# Sequence variants of a nanobody against bleomycin resistance protein

The target, bleomycin resistance protein from Gammaproteobacteria: MSLRVVPELYCVDIDVSKHFYVDILGFSIKYQRPEEQFLFLTLDGVDLMLEGLNSEGRKWLTGDMNVPFGRGVNFQWDTNDIDNIYVRIQSLSPSSIYMELETKTYGCNDQLVTQKQFIVQDPNGYLFRFCEDS

The starting nanobody, numbered sequentially along its chain: QVQLVESGGGMVQPGGSLRLSCAASGFTFSLYHMSWVRRAPGKGPEWVSVISQFGIMISYADSVEGRFTISRDNAKNTLYLQMNSLKPEDTALYYCARVFNFYGLRIDYWGQGTQVTVSS

The two are predicted to dock like this:
């Protein structure tokens, strides 16, 4: 199965969001349409779209958009480099850290699984939980 | 060295307005959420408002919502609080504060404060 998910995140200010994802999180721009306030971003196989809320064109909205955005959803990003990502974000945008890095151990069937995680909040309110299992 | 210097306080009659400013230096202002906190006579600190680093997320204490407006100018490294419809219970020493966590309101640096007095 080659099914993929590409979230489209609406932004209050596309330039602010571009800075956050590209300069702080390290995403690359796969392509963009600046006149439509649209960015298609990629990082290590994770794709996402950013679109300015007030740009022209069709919007796929579930209701009124009030900051913070992302109510009722968060995104989990699995990584094998969580400590370096945390240090990078802590250095470049310390206020974006919603929950500091923690380590917890869970029982999973007959094994113990250790997970590191932290959460960042983007400029619009969307939450991203970085996770690494060991 | 982190410095936060508040100004714009004073005496005003009930129903009046004041605009507070906070000049920030010694750190990259645009990387941090900022907050106003006040301390009324005989009371502990009470948060008033918080604004995210890019100015997009804003929250107010219930007691001031609709009357106070927080804003920031990252190009001028300045935080503002417009206070309208002031009441005697708004009398307090108002502090500018640097915040890590928008919802947890973790504060790591404070200014020295500017006095606001609302009385007839």
């Amino acid at each position: 199965m080659s099914l993929r998910v590409v979230p489209e995140l609406y932004c209050v200010d596309i330039d602010v969001s571009k800075h956050f994802y590209v300069d702080i999180l390290g995403f690359s721009i796969k392509y963009q349409r600046p006149e439509e306030q649209f960015l298609f971003l990629t990082l290590d196989g994770v794709d996402l779209m950013l679109e300015g809320l007030n740009s022209e064109g069709r919007k796929w909205l579930t209701g009124d958009m009030n900051v913070p955005f992302g109510r009722g959803v968060n995104f989990q990003w699995d990584t094998n480099d969580i400590d370096n990502i945390y240090v990078r974000i802590q250095s470049l945008s310390p206020s974006s850290i919603y929950m500091e890095l923690e380590t917890k151990t869970y029982g999973c069937n007959d094994q113990l699984v250790t997970q590191k995680q932290f959460i960042v909040q983007d400029p619009n309110g969307y939450l991203f939980r970085f996770c690494e299992d060991s | 060295q982190v410095q936060l210097v508040e100004s714009g306080g004073g005496m005003v009659q009930p129903g009046g307005s004041l605009r507070l400013s906070c000049a920030a230096s010694g750190f990259t202002f645009s990387l941090y959420h900022m907050s106003w906190v006040r301390r009324a006579p005989g009371k502990g600190p009470e948060w008033v408002s918080v604004i995210s680093q890019f100015g997009i997320m804003i929250s107010y204490a219930d007691s001031v919502e609709g009357r106070f407006t927080i804003s920031r100018d990252n190009a001028k490294n300045t935080l503002y609080l417009q206070m309208n419809s002031l009441k005697p219970e708004d009398t307090a020493l108002y502090y500018c504060a640097r915040v890590f966590n928008f919802y947890g309101l973790r504060i790591d640096y404070w200014g020295q404060g500017t006095q606001v007095t609302v009385s007839s």

All structures and binding effects described here are computed predictions, however plausible, and none has been measured.

## Trial 1: F54L

F54, in the nanobody's CDR2 loop, rests against target residues V16 and H19, both helical, and P123 in a loop. Judged against the starting sequence, the predicted effect of F54L on binding is a large reduction.

The variant has no reliable placement on the target. Since leucine is also nonpolar, hydrophobicity alone seems insufficient here, and its forked aliphatic tip may fit poorly. The starting design remains the parent sequence.

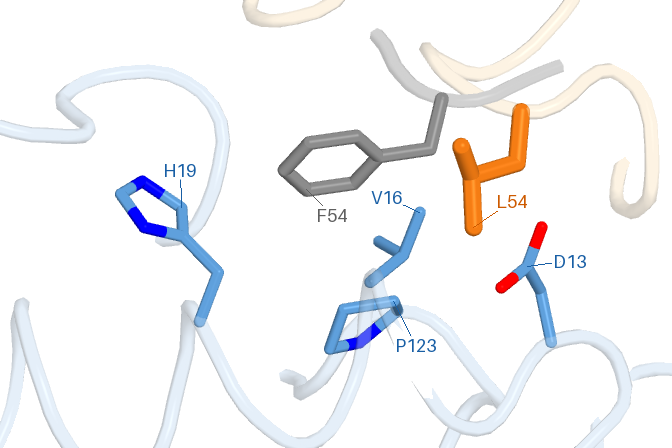
F54L beside target D13, V16, H19 and P123, with the old side chain gray, the new one orange and target residues blue. These views use one predicted model apiece and draw its polar contacts as dashes; a bond that most other predictions lack is treated as absent in the text.

## Trial 2: Q53E

Q53, in CDR2, forms hydrogen bonds with target S93 and S96. The computed effect of Q53E on binding is neutral.

E53 bonds only to S96, and nanobody V99 loses its backbone hydrogen bond to target S95. Glutamate can still accept a bond from a serine hydroxyl, which may explain the tolerance. The parent sequence keeps Q53.

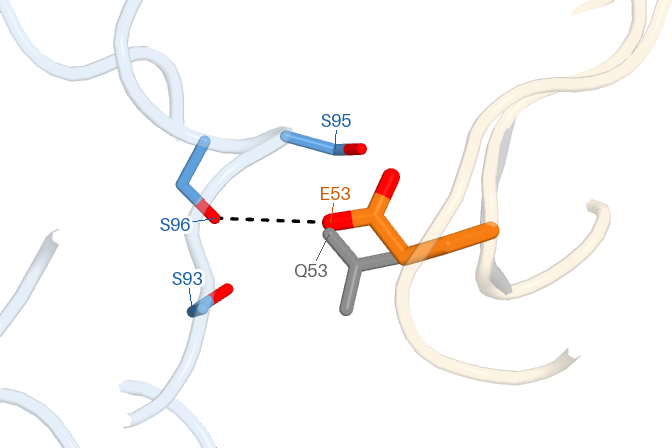
Q53E with target S93, S95 and S96.

## Trial 3: F100L

Nanobody F100, in CDR3, only grazes target P94 and S95. The model indicates that F100L strengthens the interface with the target.

L100 makes no persistent contact. Nanobody Y103 gains a hydrogen bond to target Q121, while Y32 leaves target P94, the H33 backbone loses its bond to S95, and Q53 loses its bond to S96. These exchanges do not readily explain the gain, which may be indirect. F100L enters the parent sequence.

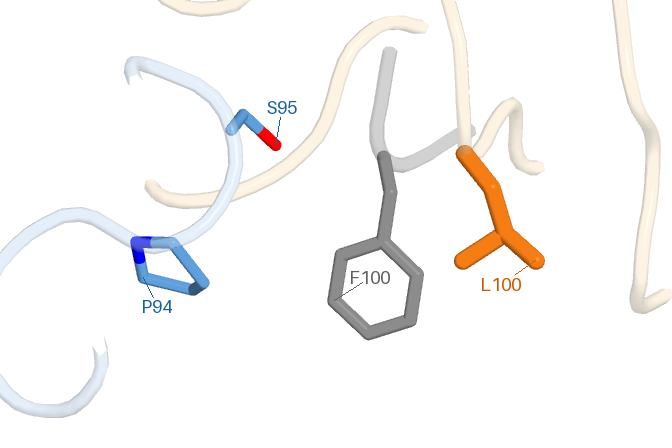
F100L with target P94 and S95.

## Trial 4: L31N and I56N

In CDR1, L31 lies against target P94 and bonds through its backbone to S95. In CDR2, I56 sits among target V12, V16, V67 and P123. Relative to the parent sequence, the expected effect of L31N with I56N is a steep reduction in binding.

No dependable complex emerges. Burying a polar amide among valines and a proline is probably costly, although the share due to each mutation is unknown. Neither is kept.

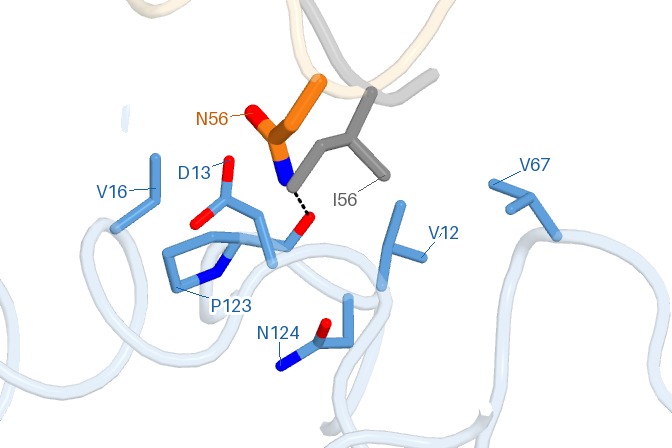
I56N with target V12, V16, V67 and P123.

## Trial 5: L31I

L31I shifts the branch point of the nanobody side chain that touches target P94. Its modelled effect on binding is neutral.

I31 still meets P94 but lacks the backbone bond to target S95. The nanobody's Y32, H33 and Q53 regain the contacts lost in trial 3, while its Y103 releases target Q121. Gains and losses may roughly cancel, and the parent sequence keeps L31.

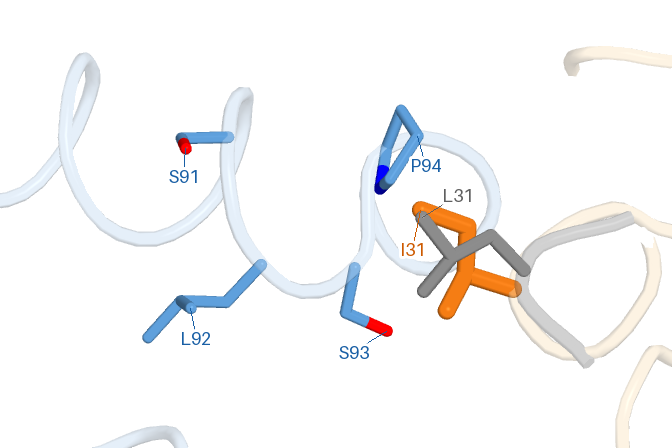
L31I with target S91, L92, S93 and P94.

## Trial 6: I56G

I56G removes the CDR2 side chain that reaches target V12, V16, V67 and P123. According to the model, it greatly weakens the interface.

The bound arrangement becomes uncertain. Glycine presumably leaves the hydrophobic patch unfilled and may also loosen the loop. Because the mutation comes alone, the loss can be assigned to position 56, and the isoleucine stays.

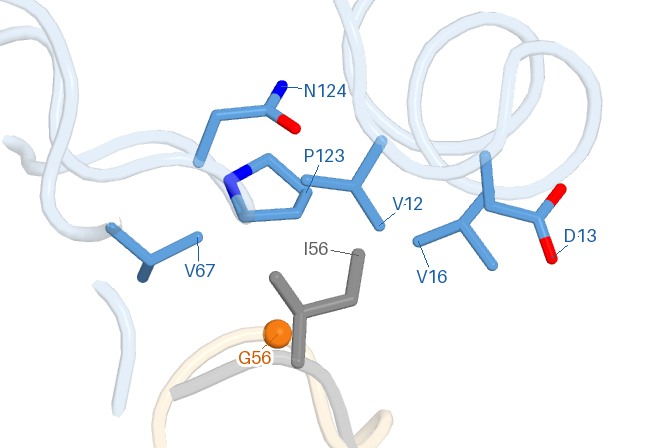
I56G, laid onto the parent's pose, with target V12, V16, V67 and P123.

## Trial 7: H33Y and F54V

H33, in CDR1, presses against target S95 and bonds to its backbone. In the present parent sequence, F54 touches target V16, F20 and P123. Against that parent, the predicted effect of H33Y with F54V is a large reduction in binding.

The model finds no convincing way to seat the variant. Tyrosine may be too bulky for the histidine's place, and valine too short and branched for position 54. The two possibilities cannot be separated, and both mutations are dropped.

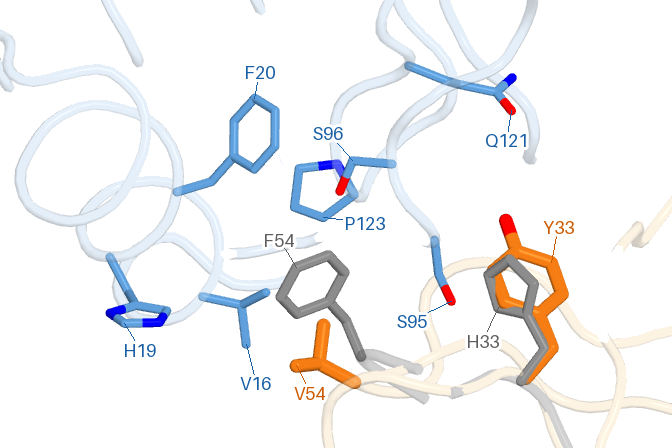
H33Y and F54V, laid onto the parent's pose, with target V16, F20, S95 and P123.

## Trial 8: M57P

M57, in CDR2, extends across target V67 and Q121. The computed effect of M57P on binding is strongly detrimental.

No new contacts can be assigned with confidence. Proline lacks methionine's reach and constrains the backbone, so it may both forfeit this packing and displace the neighbouring I56. The parent sequence retains methionine.

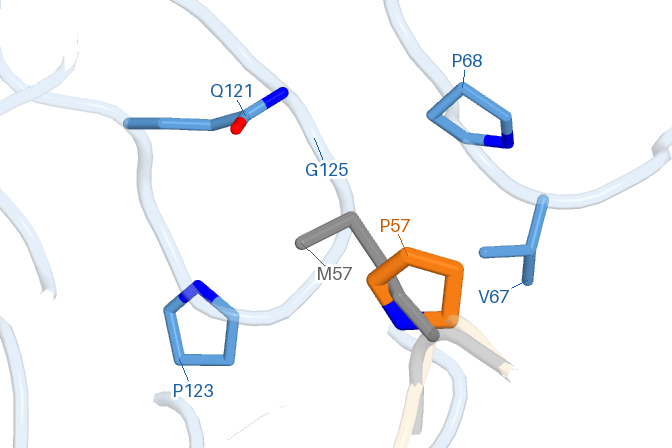
M57P, laid onto the parent's pose, with target V67, P68, Q121 and P123.

## Trial 9: Y32H and F54V

Y32, in CDR1, merely brushes target S95, whereas F54 lies against target V16, F20 and P123. The model suggests that Y32H with F54V severely weakens the interface.

The complex is again poorly defined. F54V is the likelier cause, since it recurs from trial 7 and resembles F54L, but Y32H is not tested alone and may contribute. Neither is carried forward.

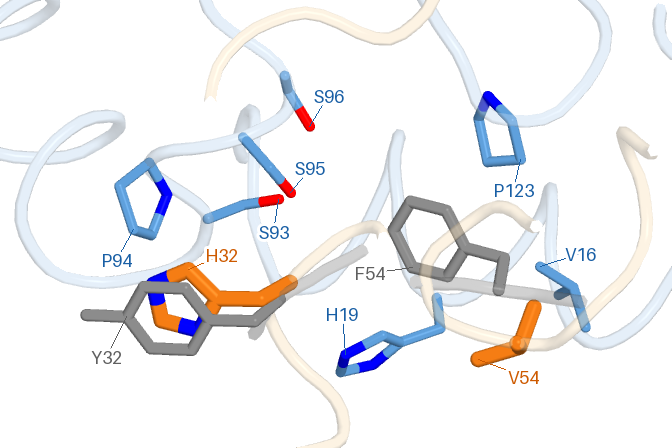
Y32H and F54V with target V16, H19, P94, S95 and P123.

## Trial 10: I56L and M57F

Together, nanobody I56 and M57 cover target V12, V16, V67, Q121 and P123. Compared with the parent sequence, the expected effect of I56L with M57F is a sharp reduction in binding.

Although both replacements are hydrophobic, no credible bound structure results. The surface probably selects for shape as well: leucine branches at a different carbon from isoleucine, and phenylalanine puts a rigid ring in place of a flexible chain. Either could be responsible, and the parent sequence stands.

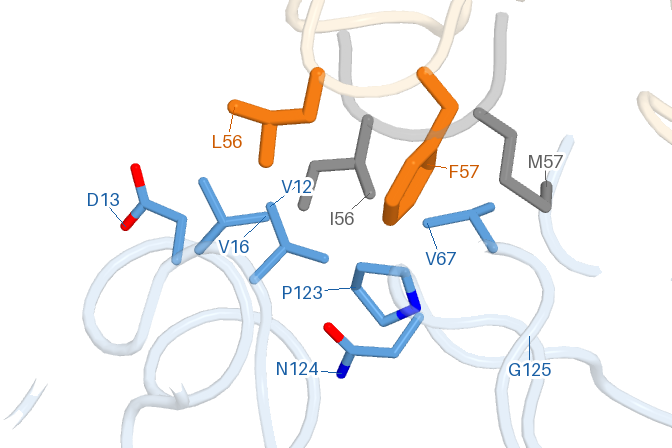
I56L and M57F with target V12, V16, V67, P123 and N124.

## Trial 11: L31T and F102L

Nanobody L31 contacts target P94 and S95, while F102, in CDR3, has no lasting partner. The predicted effect of L31T with F102L on binding is favorable.

T31 keeps the leucine's contacts and adds a hydrogen bond between its backbone and that of S95. L102 settles against Y98 in a target loop. Nanobody Y32, H33 and Q53 recover their earlier contacts, while F54 loses target F20 and Y103 its bond to target Q121. Smaller side chains may let both nanobody loops sit closer, though neither mutation can take sole credit. Both join the parent sequence.

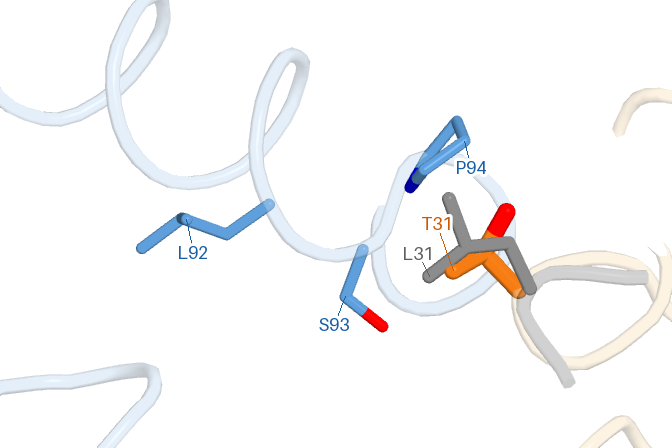
L31T with target L92, S93 and P94.

## Trial 12: F54Y, L100F and G104N

Nanobody F54 now touches target V16, H19 and P123. In CDR3, L100 scarcely reaches target E100, and G104 has no stable contact. In the model, F54Y, L100F and G104N together strengthen the interface.

Y54 holds on to V16 and P123, and nanobody Q53 loses its bond to target S96. The restored F100 and its neighbour N101 both pack against target E100, while N104 finds no regular partner. Closer packing around E100 is a plausible source of the gain. Given trial 3, either the preference at position 100 depends on context or the other mutations outweigh the reversal. All three enter the parent sequence.

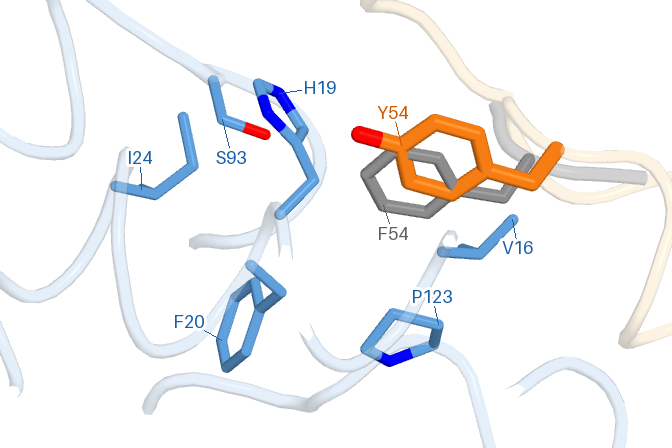
F54Y with target V16, H19, F20 and P123.

## Trial 13: Y103A

Y103, in CDR3, spans target loop residues Y98 and M99. Judged against the parent sequence, the computed effect of Y103A on binding is a reduction.

A103 touches only Y98, and nanobody N101 loses both its hydrogen bond and its packing with target E100. The ring probably supplies contact surface while also bracing the rest of CDR3. Y103 is retained.

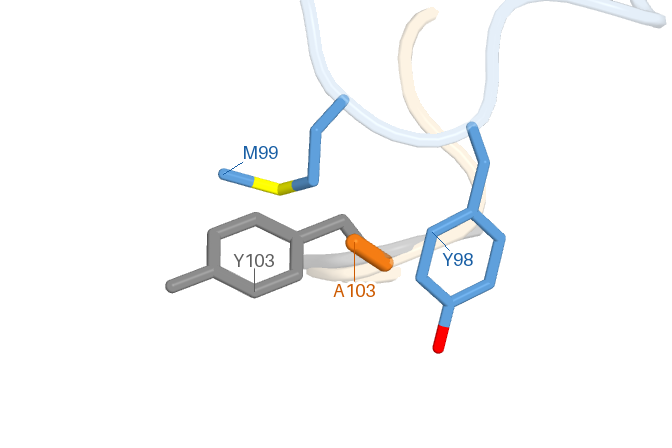
Y103A with target Y98 and M99.

## Trial 14: Y54E

Y54E puts an acidic side chain in place of the CDR2 ring that rests on target V16 and P123. Its predicted effect on binding is neutral.

E54 touches the same residues, perhaps through its methylene groups. Nanobody Q53 regains its bond to target S96, while N101 disengages from target E100. An aromatic ring thus appears dispensable in this background, and an unbranched stem with a flat end group may be enough. The parent sequence keeps Y54.

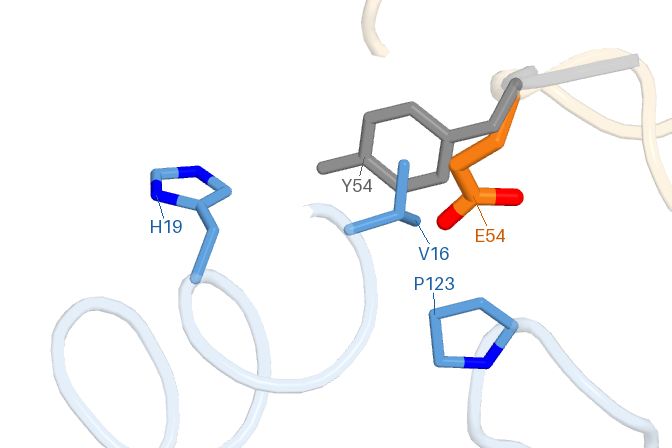
Y54E with target V16, H19 and P123.

## Trial 15: Y54L, F100R and L102R

Nanobody Y54 meets target V16 and P123, while F100 and L102 lie against target E100 and Y98, respectively. The model has Y54L, F100R and L102R together weakening the interface drastically.

Arginine could in principle pair with the target's glutamate, but no trustworthy complex is obtained. Leucine at position 54 is suspect after trial 1, and two long, charged side chains may also disturb CDR3 packing. None of the three is kept.

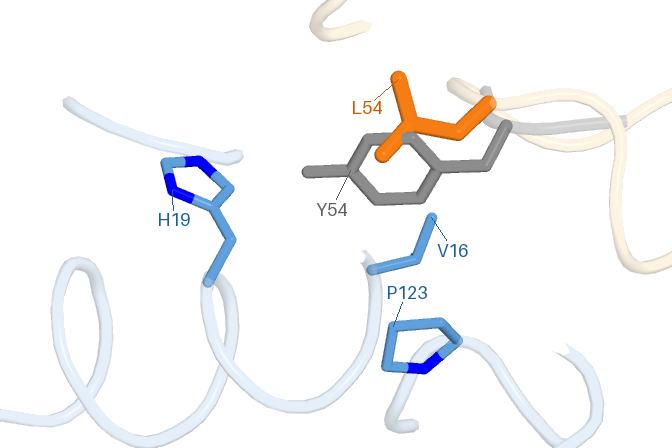
Y54L with target V16, H19 and P123.

## Trial 16: F100N and L102V

F100N and L102V shrink the CDR3 side chains that cover target E100 and Y98. Relative to the parent sequence, their expected effect on binding is a reduction.

N100 only skims E100, and V102 has no sustained contact. Nanobody N101 also loses its hold on target E100, and H33 its bond to the backbone of target S95. The shorter side chains probably fall short of the target loop, though their separate effects are unknown. The parent sequence is unchanged.

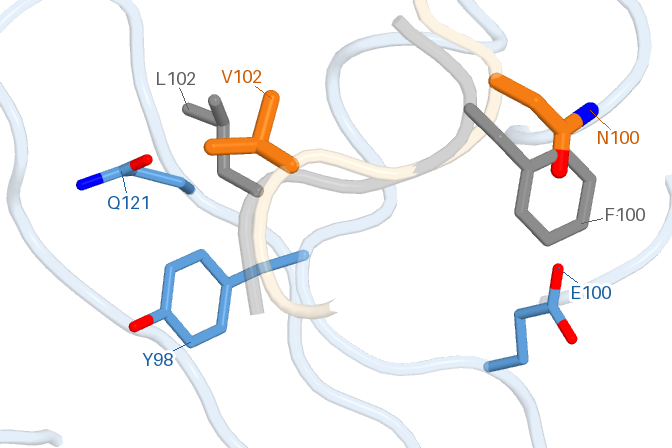
F100N and L102V with target Y98, E100 and Q121.

## The design with L31T, F54Y, F102L and G104N

The variant from trial 12 ranks highest in the series. It is predicted to bind far better than the starting nanobody, with moderate confidence in the modelled interface.

Its sequence: QVQLVESGGGMVQPGGSLRLSCAASGFTFSTYHMSWVRRAPGKGPEWVSVISQYGIMISYADSVEGRFTISRDNAKNTLYLQMNSLKPEDTALYYCARVFNLYNLRIDYWGQGTQVTVSS

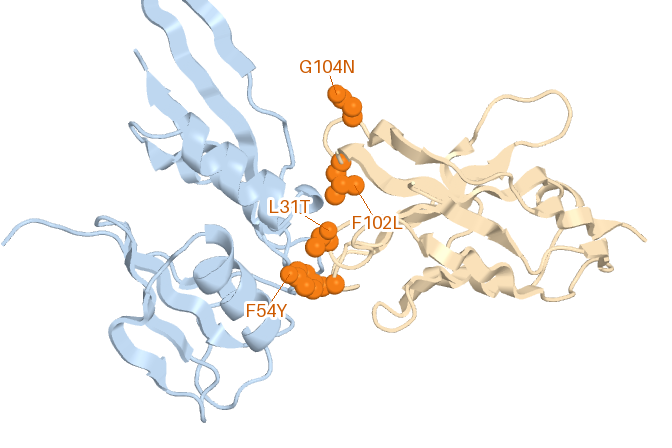
The whole final complex, with the target pale blue, the nanobody pale orange and side chains that differ from the start as orange spheres.

## What the target favors

At the hydrophobic patch formed by target V12, V16, V67 and P123, the predictions favor a closely fitting CDR2, with isoleucine at 56 and flexible methionine at 57. Position 54 accepts phenylalanine, tyrosine or, in the final background, glutamate.

Around target S93 to S96, they favor hydrogen bonding from nanobody H33, Q53 and the backbone of T31, with T31 and Y32 resting on target P94. Along the target loop from Y98 to E100, they favor substantial aromatic or aliphatic side chains, as in nanobody F100, L102 and Y103, together with the hydrogen-bonding N101.

The predictions argue against leucine at nanobody position 54, glycine at 56, proline at 57 and alanine at 103. Combined mutations also cast doubt on valine at 54, asparagine at 56, reshaping the hydrophobic pair at 56 and 57, and trimming 100 and 102 to asparagine and valine. On this target, side-chain shape and reach appear to matter as much as hydrophobicity.